# Designing a minibinder against bacterial RNA polymerase subunit sigma-24

Target sequence: MKEIKKNNSMSSSPRAIDPSAVLLRRAMSDFEIPLTKYAVSILGDLEEARDVVQETFLKLYKQDPNRVELKVKSWLFTVCRNRCYDVLKKNNRISNLEQDEVSALRSKDADPVEVIKVFETRKEIDRKVKILYALIEKLPTRQREVMRLKFQADLTYKEIADTVGISISNVGFVVHTALKNLREAMDDKIKN

Starting binder: MRLSRETLERLREEAAPKVREAFIELVDFIQSGDDDDEVFERLLSRFMKFAWQYIKVNSRLDQ

This is the structural model for those sequences.
């Protein structure tokens, strides 16, 4: 079916193994799901996340496989992250992470047992999910990035270090500090 | 992997109480004053896992 329209500069053999295609197939098999989970944590929309992940893999195919192969996972998460933020800026959707939903939780704290044990509508479940994600969004940039990679993408400390460009020991410090800050932020929302 | 709308609605109904319970555990832990980082990390991970499952099912129902 396909026309013999190749990348005119690179392919010369009809049966040559394409290292970029081999790398791409392996990367898609290993990382499509984790990248999608990560992109959803930023975008909040599965269809937009799928689009970003597709673009990320397309960009991987255009890379020199010999240069990117050593750190392909970290490269993918870096590119995916940057594209997610470009999408949010274009769509102006990052504004107003949901201060009102935290206030609604606070107003129900006047009756905390009933607030906690009330049968929940889908709207209430959505609100609880948004509260935690909104608190993560308010973390300082390094902490926010590390928390997403750790809890949404299930990256190891070494993989996180490679993705964000800091040492493994610094990742551990950032995680510890982020957990402390998130706990304090949640405590403030509960008491306020 | 094409799930019926009825199956997706059932999956969402199964996921919702797990999200709620995980959130309650997180709040209860914070209010207890216990500062064990490992417990907080475990509770947070559990909540985010169920939240992801809920988001995934809910997104498919909204299509």

Every structure and outcome here comes from computational prediction, and none has been measured in an assay.

## Round 1: E41D+L44K+Q63L

With E41D+L44K+Q63L, the binder is expected to be much weaker, and the edits are dropped. Originally, E41 forms a salt bridge with target K150, L44 sits against target L132, F151 and L182, and Q63 hydrogen-bonds to target E47. The variant cannot be placed reliably. A lysine among those hydrophobic residues is a plausible culprit, though a shorter acid could also lose the bridge.

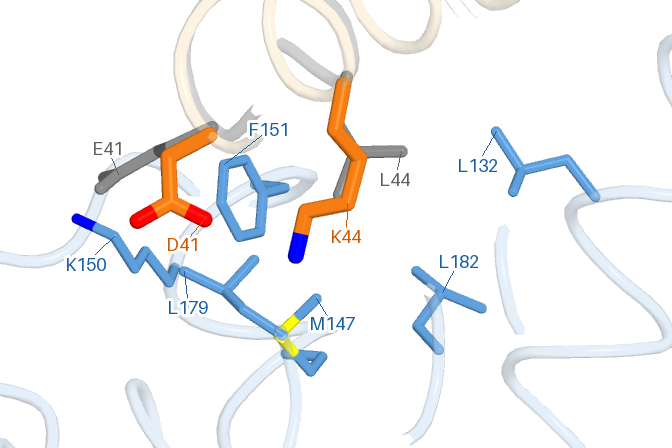
L44K and E41D, laid onto the earlier design's pose near target L132, K150, F151 and L182, with old side chains gray, new ones orange and target residues blue. The close-ups each come from a single predicted structure, whose polar contacts are dashed; the discussion ignores those that don't recur across predictions.

## Round 2: M48L+I55L+K56Y

Predicted binding is stronger with M48L+I55L+K56Y, which becomes the parent sequence. L48 keeps target L132, Y133 and F151 but gives up I136 and Q152. L55 adds target Y133 to its contact with V129, and Y56 grazes target R50, where lysine had no stable partner. Removing a positive charge near that arginine may help, but the contributions cannot be separated.

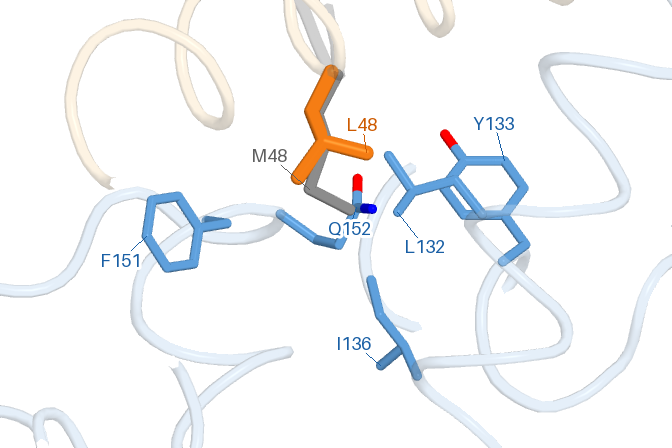
M48L beside target L132, Y133, I136, F151 and Q152.

## Round 3: I30V+S45A+R60M

I30V+S45A+R60M leaves predicted binding about the same, so the parent sequence stands. V30 still meets target M186, D187 and I190, and A45 still meets target F151. M60 trades an arginine's unfavorable proximity to target R50 for contact with L46, while binder L48 loses target L132. Small gains and losses may cancel.

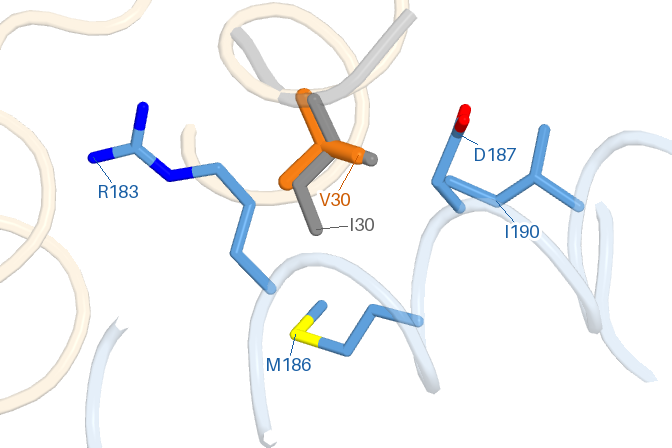
I30V near target R183, M186, D187 and I190.

## Round 4: N58K

N58K alone makes no appreciable difference to predicted binding and is not kept. The asparagine, late in the binder's second helix, only skims target R122 and D126. Lysine rests against D126 without forming a salt bridge, and the neighboring arginine may offset any attraction.

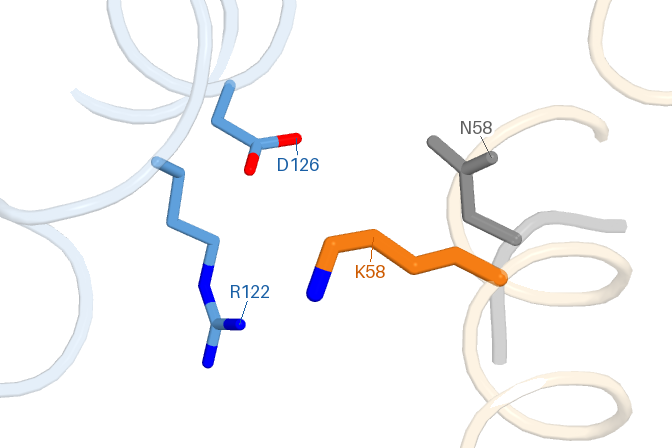
N58K beside target R122 and D126.

## Round 5: D34Y+F47V+S59G

D34Y+F47V+S59G is expected to bind much as the parent sequence does and is set aside. Loop residue 34 keeps its hydrogen bond to target R183, which uses the binder's backbone. V47 holds target L132 but loses V129, and G59 loses target L46. Binder F23 gains L132, perhaps compensating.

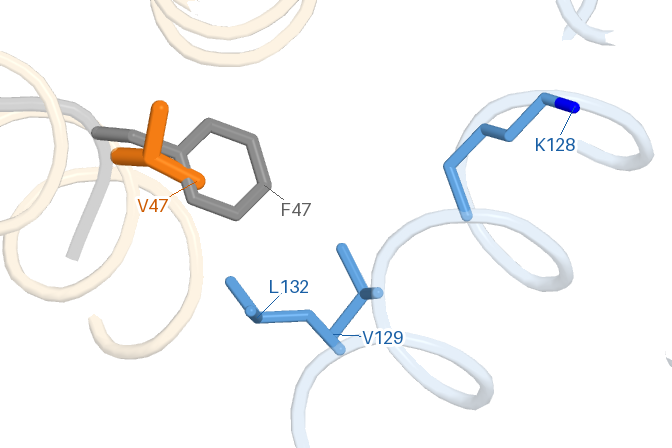
F47V near target K128, V129 and L132.

## Round 6: R20E+L26K+L44I

Predicted binding is far weaker after R20E+L26K+L44I, so none is retained. No dependable pose emerges. In the parent sequence, R20 has no lasting partner, L26 in the first helix touches target M186, and L44 fills the space by target L132, F151 and L182. Lysine at 26 probably puts charge into a hydrophobic seam, and isoleucine's branching may fit poorly at 44.

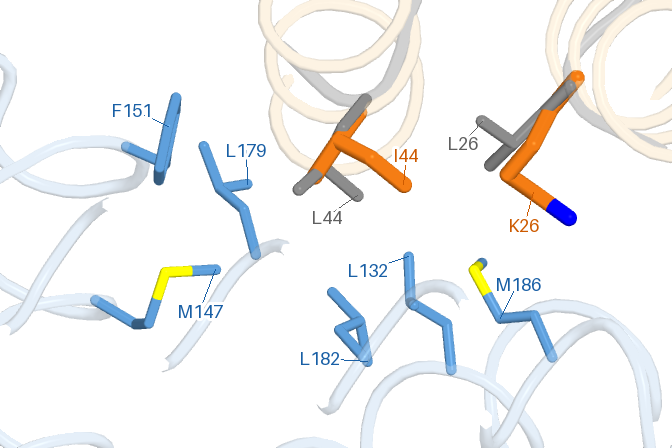
L44I and L26K near target L132, F151, L182 and M186.

## Round 7: I30V+D34N+R60M

I30V+D34N+R60M is expected to be a stronger binder and takes over as the parent sequence. V30 keeps its target partners M186, D187 and I190. N34 only brushes target R183, losing the backbone hydrogen bond, and M60 removes a positive charge near target R50. This resembles round 3, with D34N in place of S45A, and the contacts do not explain the different result.

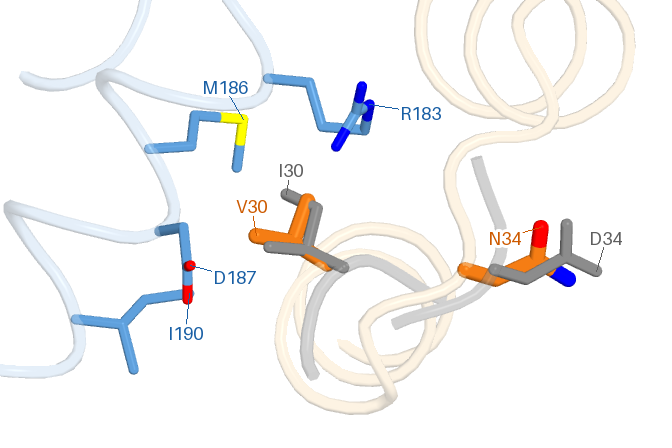
I30V and D34N beside target R183, M186, D187 and I190.

## Round 8: V27I+F40L+N58E

V27I+F40L+N58E sharply weakens predicted binding and is discarded. F40, in the second helix, spans target L179, L182, R183 and M186, whereas leucine reaches only L179 and R183. I27 keeps target I190, and E58 shifts from target R122 to V118. Binder V30, L44 and W52 also lose contacts, suggesting that a smaller residue at 40 may loosen the wider fit.

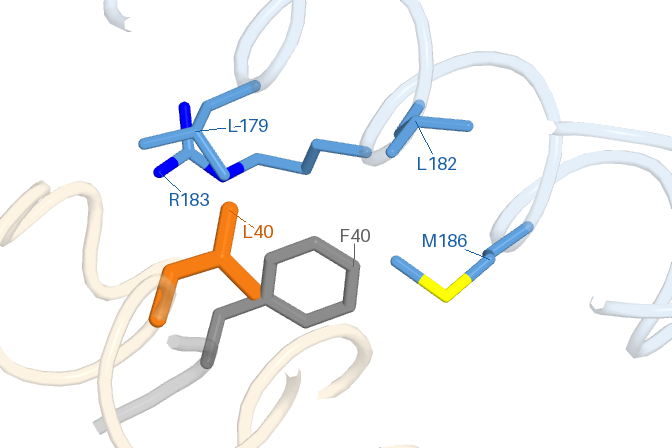
F40L against target L179, L182, R183 and M186.

## Round 9: D35W+F40D+N58Y

A much weaker binder is also expected from D35W+F40D+N58Y, and the parent sequence stays. The model finds no trustworthy placement. Beforehand, loop residue D35 only grazes target R183 and N58 lies against target R122. The likeliest problem is F40D, which swaps a large ring for a short acid beside the target's leucines and methionine.

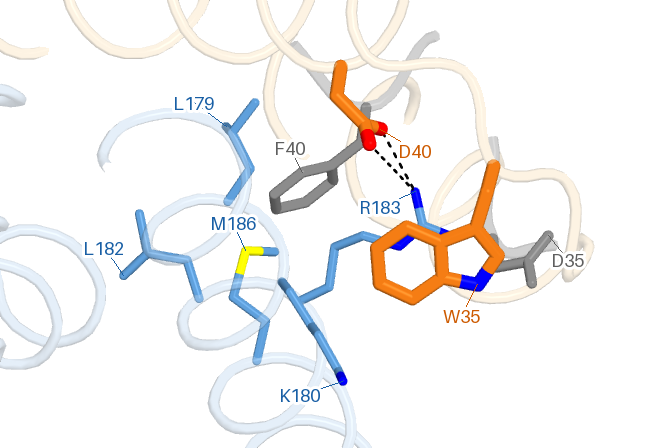
F40D and D35W near target L179, K180, L182, R183 and M186.

## Round 10: V30I+F47Y+L55F

Predicted binding is weaker with V30I+F47Y+L55F, which is not carried forward. I30 meets the same target residues as valine. Y47 keeps target L132 and hydrogen-bonds to the backbone of K128 and V129, while F55 moves from target D126 and V129 to V40. Binder Y54 gains a hydrogen bond to target D126, but F40 loses target L182 and M186. The new polar contacts seem not to repay the disturbed packing.

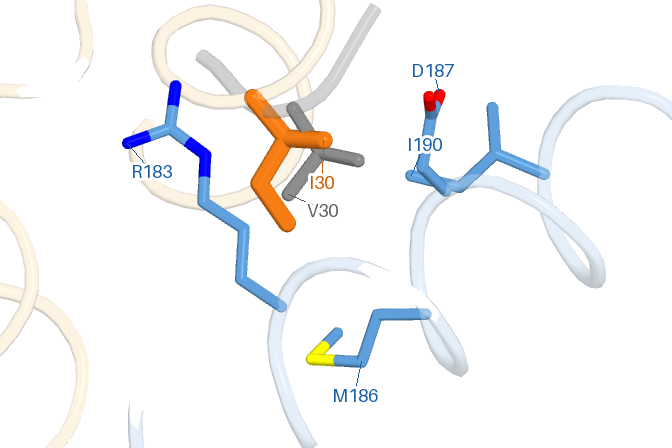
V30I near target R183, M186, D187 and I190.

## Round 11: D37L

D37L is expected to give a stronger binder, and it joins the parent sequence. Aspartate, at the start of the second helix, hydrogen-bonds to target H176. Leucine instead nestles against H176, L179 and K180, and the backbones of binder V30 and N34 gain hydrogen bonds to target R183. The gain belongs to this edit alone, probably because covering nonpolar surface is worth more here than the aspartate's bond.

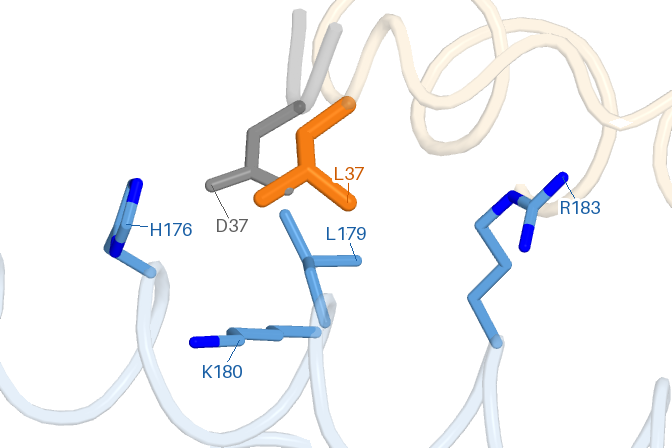
D37L beside target H176, L179, K180 and R183.

## Round 12: D35Q+L48Q+W52Q

With D35Q+L48Q+W52Q, predicted binding is far weaker, and the edits are abandoned. Q35 remains marginal to target R183. Q48 leaves target F151 for Y133, and Q52 loses the tryptophan's contact with target K37 and only skims Y133. Glutamines presumably cover this largely hydrophobic stretch poorly.

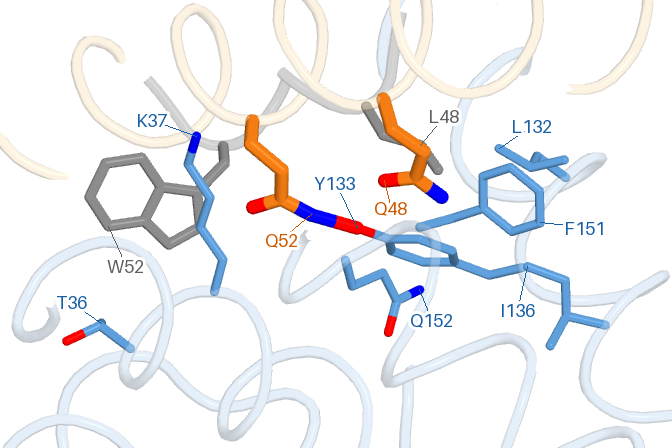
L48Q and W52Q near target K37, Y133 and F151.

## Round 13: N34D+L48M+L55R

Predicted binding is essentially unchanged by N34D+L48M+L55R, so the parent sequence is retained. D34 preserves the backbone bond to target R183, and M48 touches target F151 as leucine does. R55 keeps target V129 and adds a salt bridge with D126, which brings no net benefit in this combination.

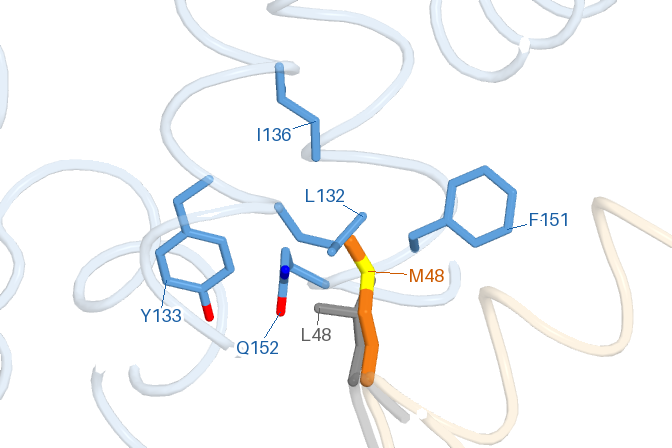
L48M beside target L132, Y133, I136, F151 and Q152.

## Round 14: L48F+W52M+Q53N

L48F+W52M+Q53N strengthens predicted binding and becomes the parent sequence. Where L48 touches only target F151, phenylalanine also reaches L132, Y133, I136 and Q152. M52 keeps target K37 and adds Y38 and Q152, and N53 hydrogen-bonds to K37, where glutamine had no regular partner. Binder F23 and L26 gain target L132 as L44 loses it. Better filling of the pocket around 48 is a reasonable explanation, though no edit is isolated.

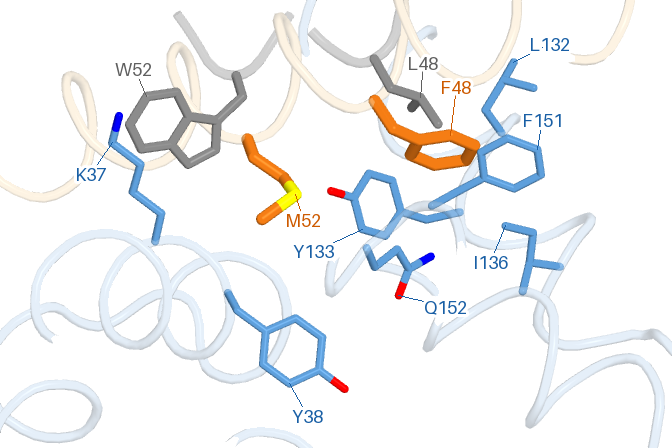
L48F and W52M among target K37, Y38, L132, Y133, I136, F151 and Q152.

## Round 15: S45A

S45A is expected to be neither stronger nor weaker and is left out. Both side chains touch target F151, so the serine hydroxyl appears dispensable. Nearby, binder L55 gains target Y133 and F48 loses target Q152.

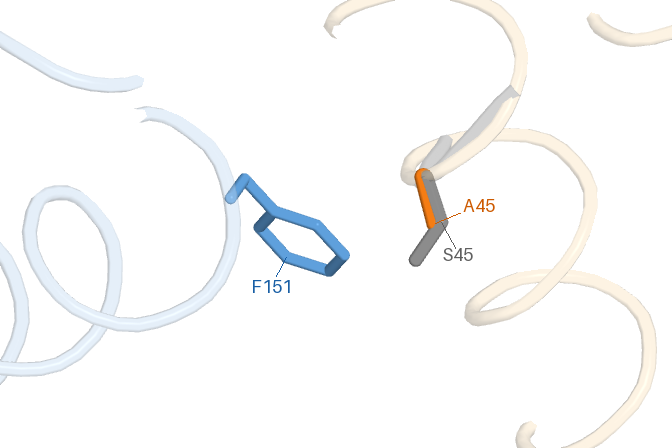
S45A against target F151.

## Round 16: M1S+F29M+S45A

After M1S+F29M+S45A, predicted binding stays level, and the edits are not adopted. Residue 1 has no persistent target contact either way, M29 grazes target R183 as phenylalanine does, and A45 keeps target F151. Binder V30 loses its backbone bond to R183 without evident cost.

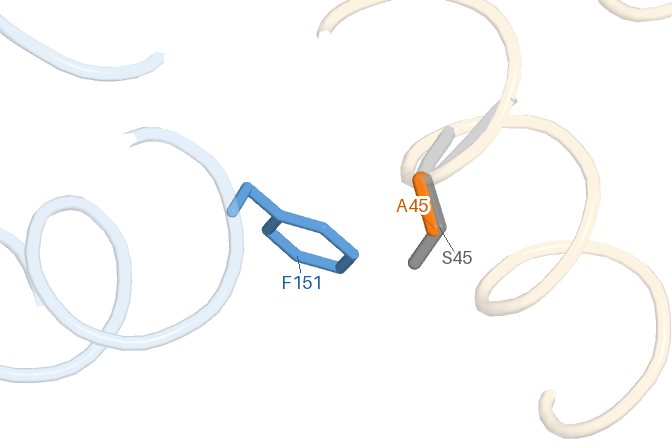
S45A beside target F151.

## What the target wants

The best design comes from round 14 and differs from the start by I30V+D34N+D37L+M48F+W52M+Q53N+I55L+K56Y+R60M. Its interface is confidently modelled, and it is expected to be a much stronger binder.

Final binder: MRLSRETLERLREEAAPKVREAFIELVDFVQSGNDDLEVFERLLSRFFKFAMNYLYVNSMLDQ

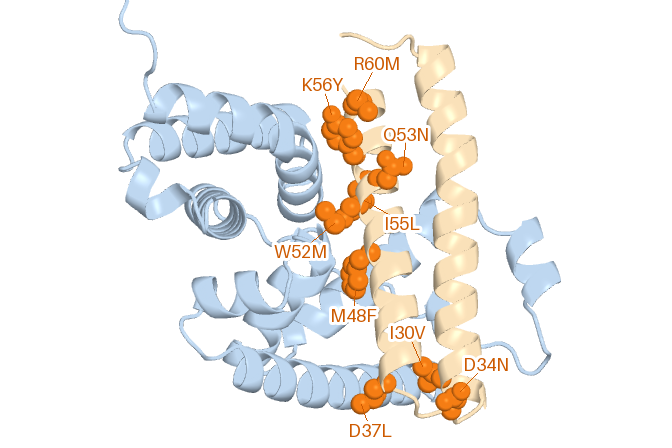
The final complex, with the target pale blue, the binder pale orange and side chains that differ from the start as orange spheres.

The predictions favor a hydrophobic face along the binder's second helix: leucine at 37 against target H176, L179 and K180, phenylalanine at 40 against L179, L182 and R183, leucine at 44 beside F151, and phenylalanine at 48 among L132, Y133, I136 and F151. Of these, only L37 is supported by an edit made alone. From the first helix, nonpolar F23, L26, V27 and V30 cover target L132, M186 and I190.

Farther along, the best design uses methionine at 52 and tyrosine at 56 near target K37, leucine at 55 by V129, and uncharged M60 by L46. Polar contacts flank the hydrophobic face, with binder E41 pairing with target K150, N53 with K37, Y54 with D126, and the backbone at 30 and 34 with R183. Position 45 accepts serine or alanine, and 58 accepts asparagine or lysine.

The predictions disfavor combinations that put charge at 26, 40 or 44, shrink F40, or place glutamines at 48 and 52. An added hydrogen bond or salt bridge is not in itself enough to improve predicted binding.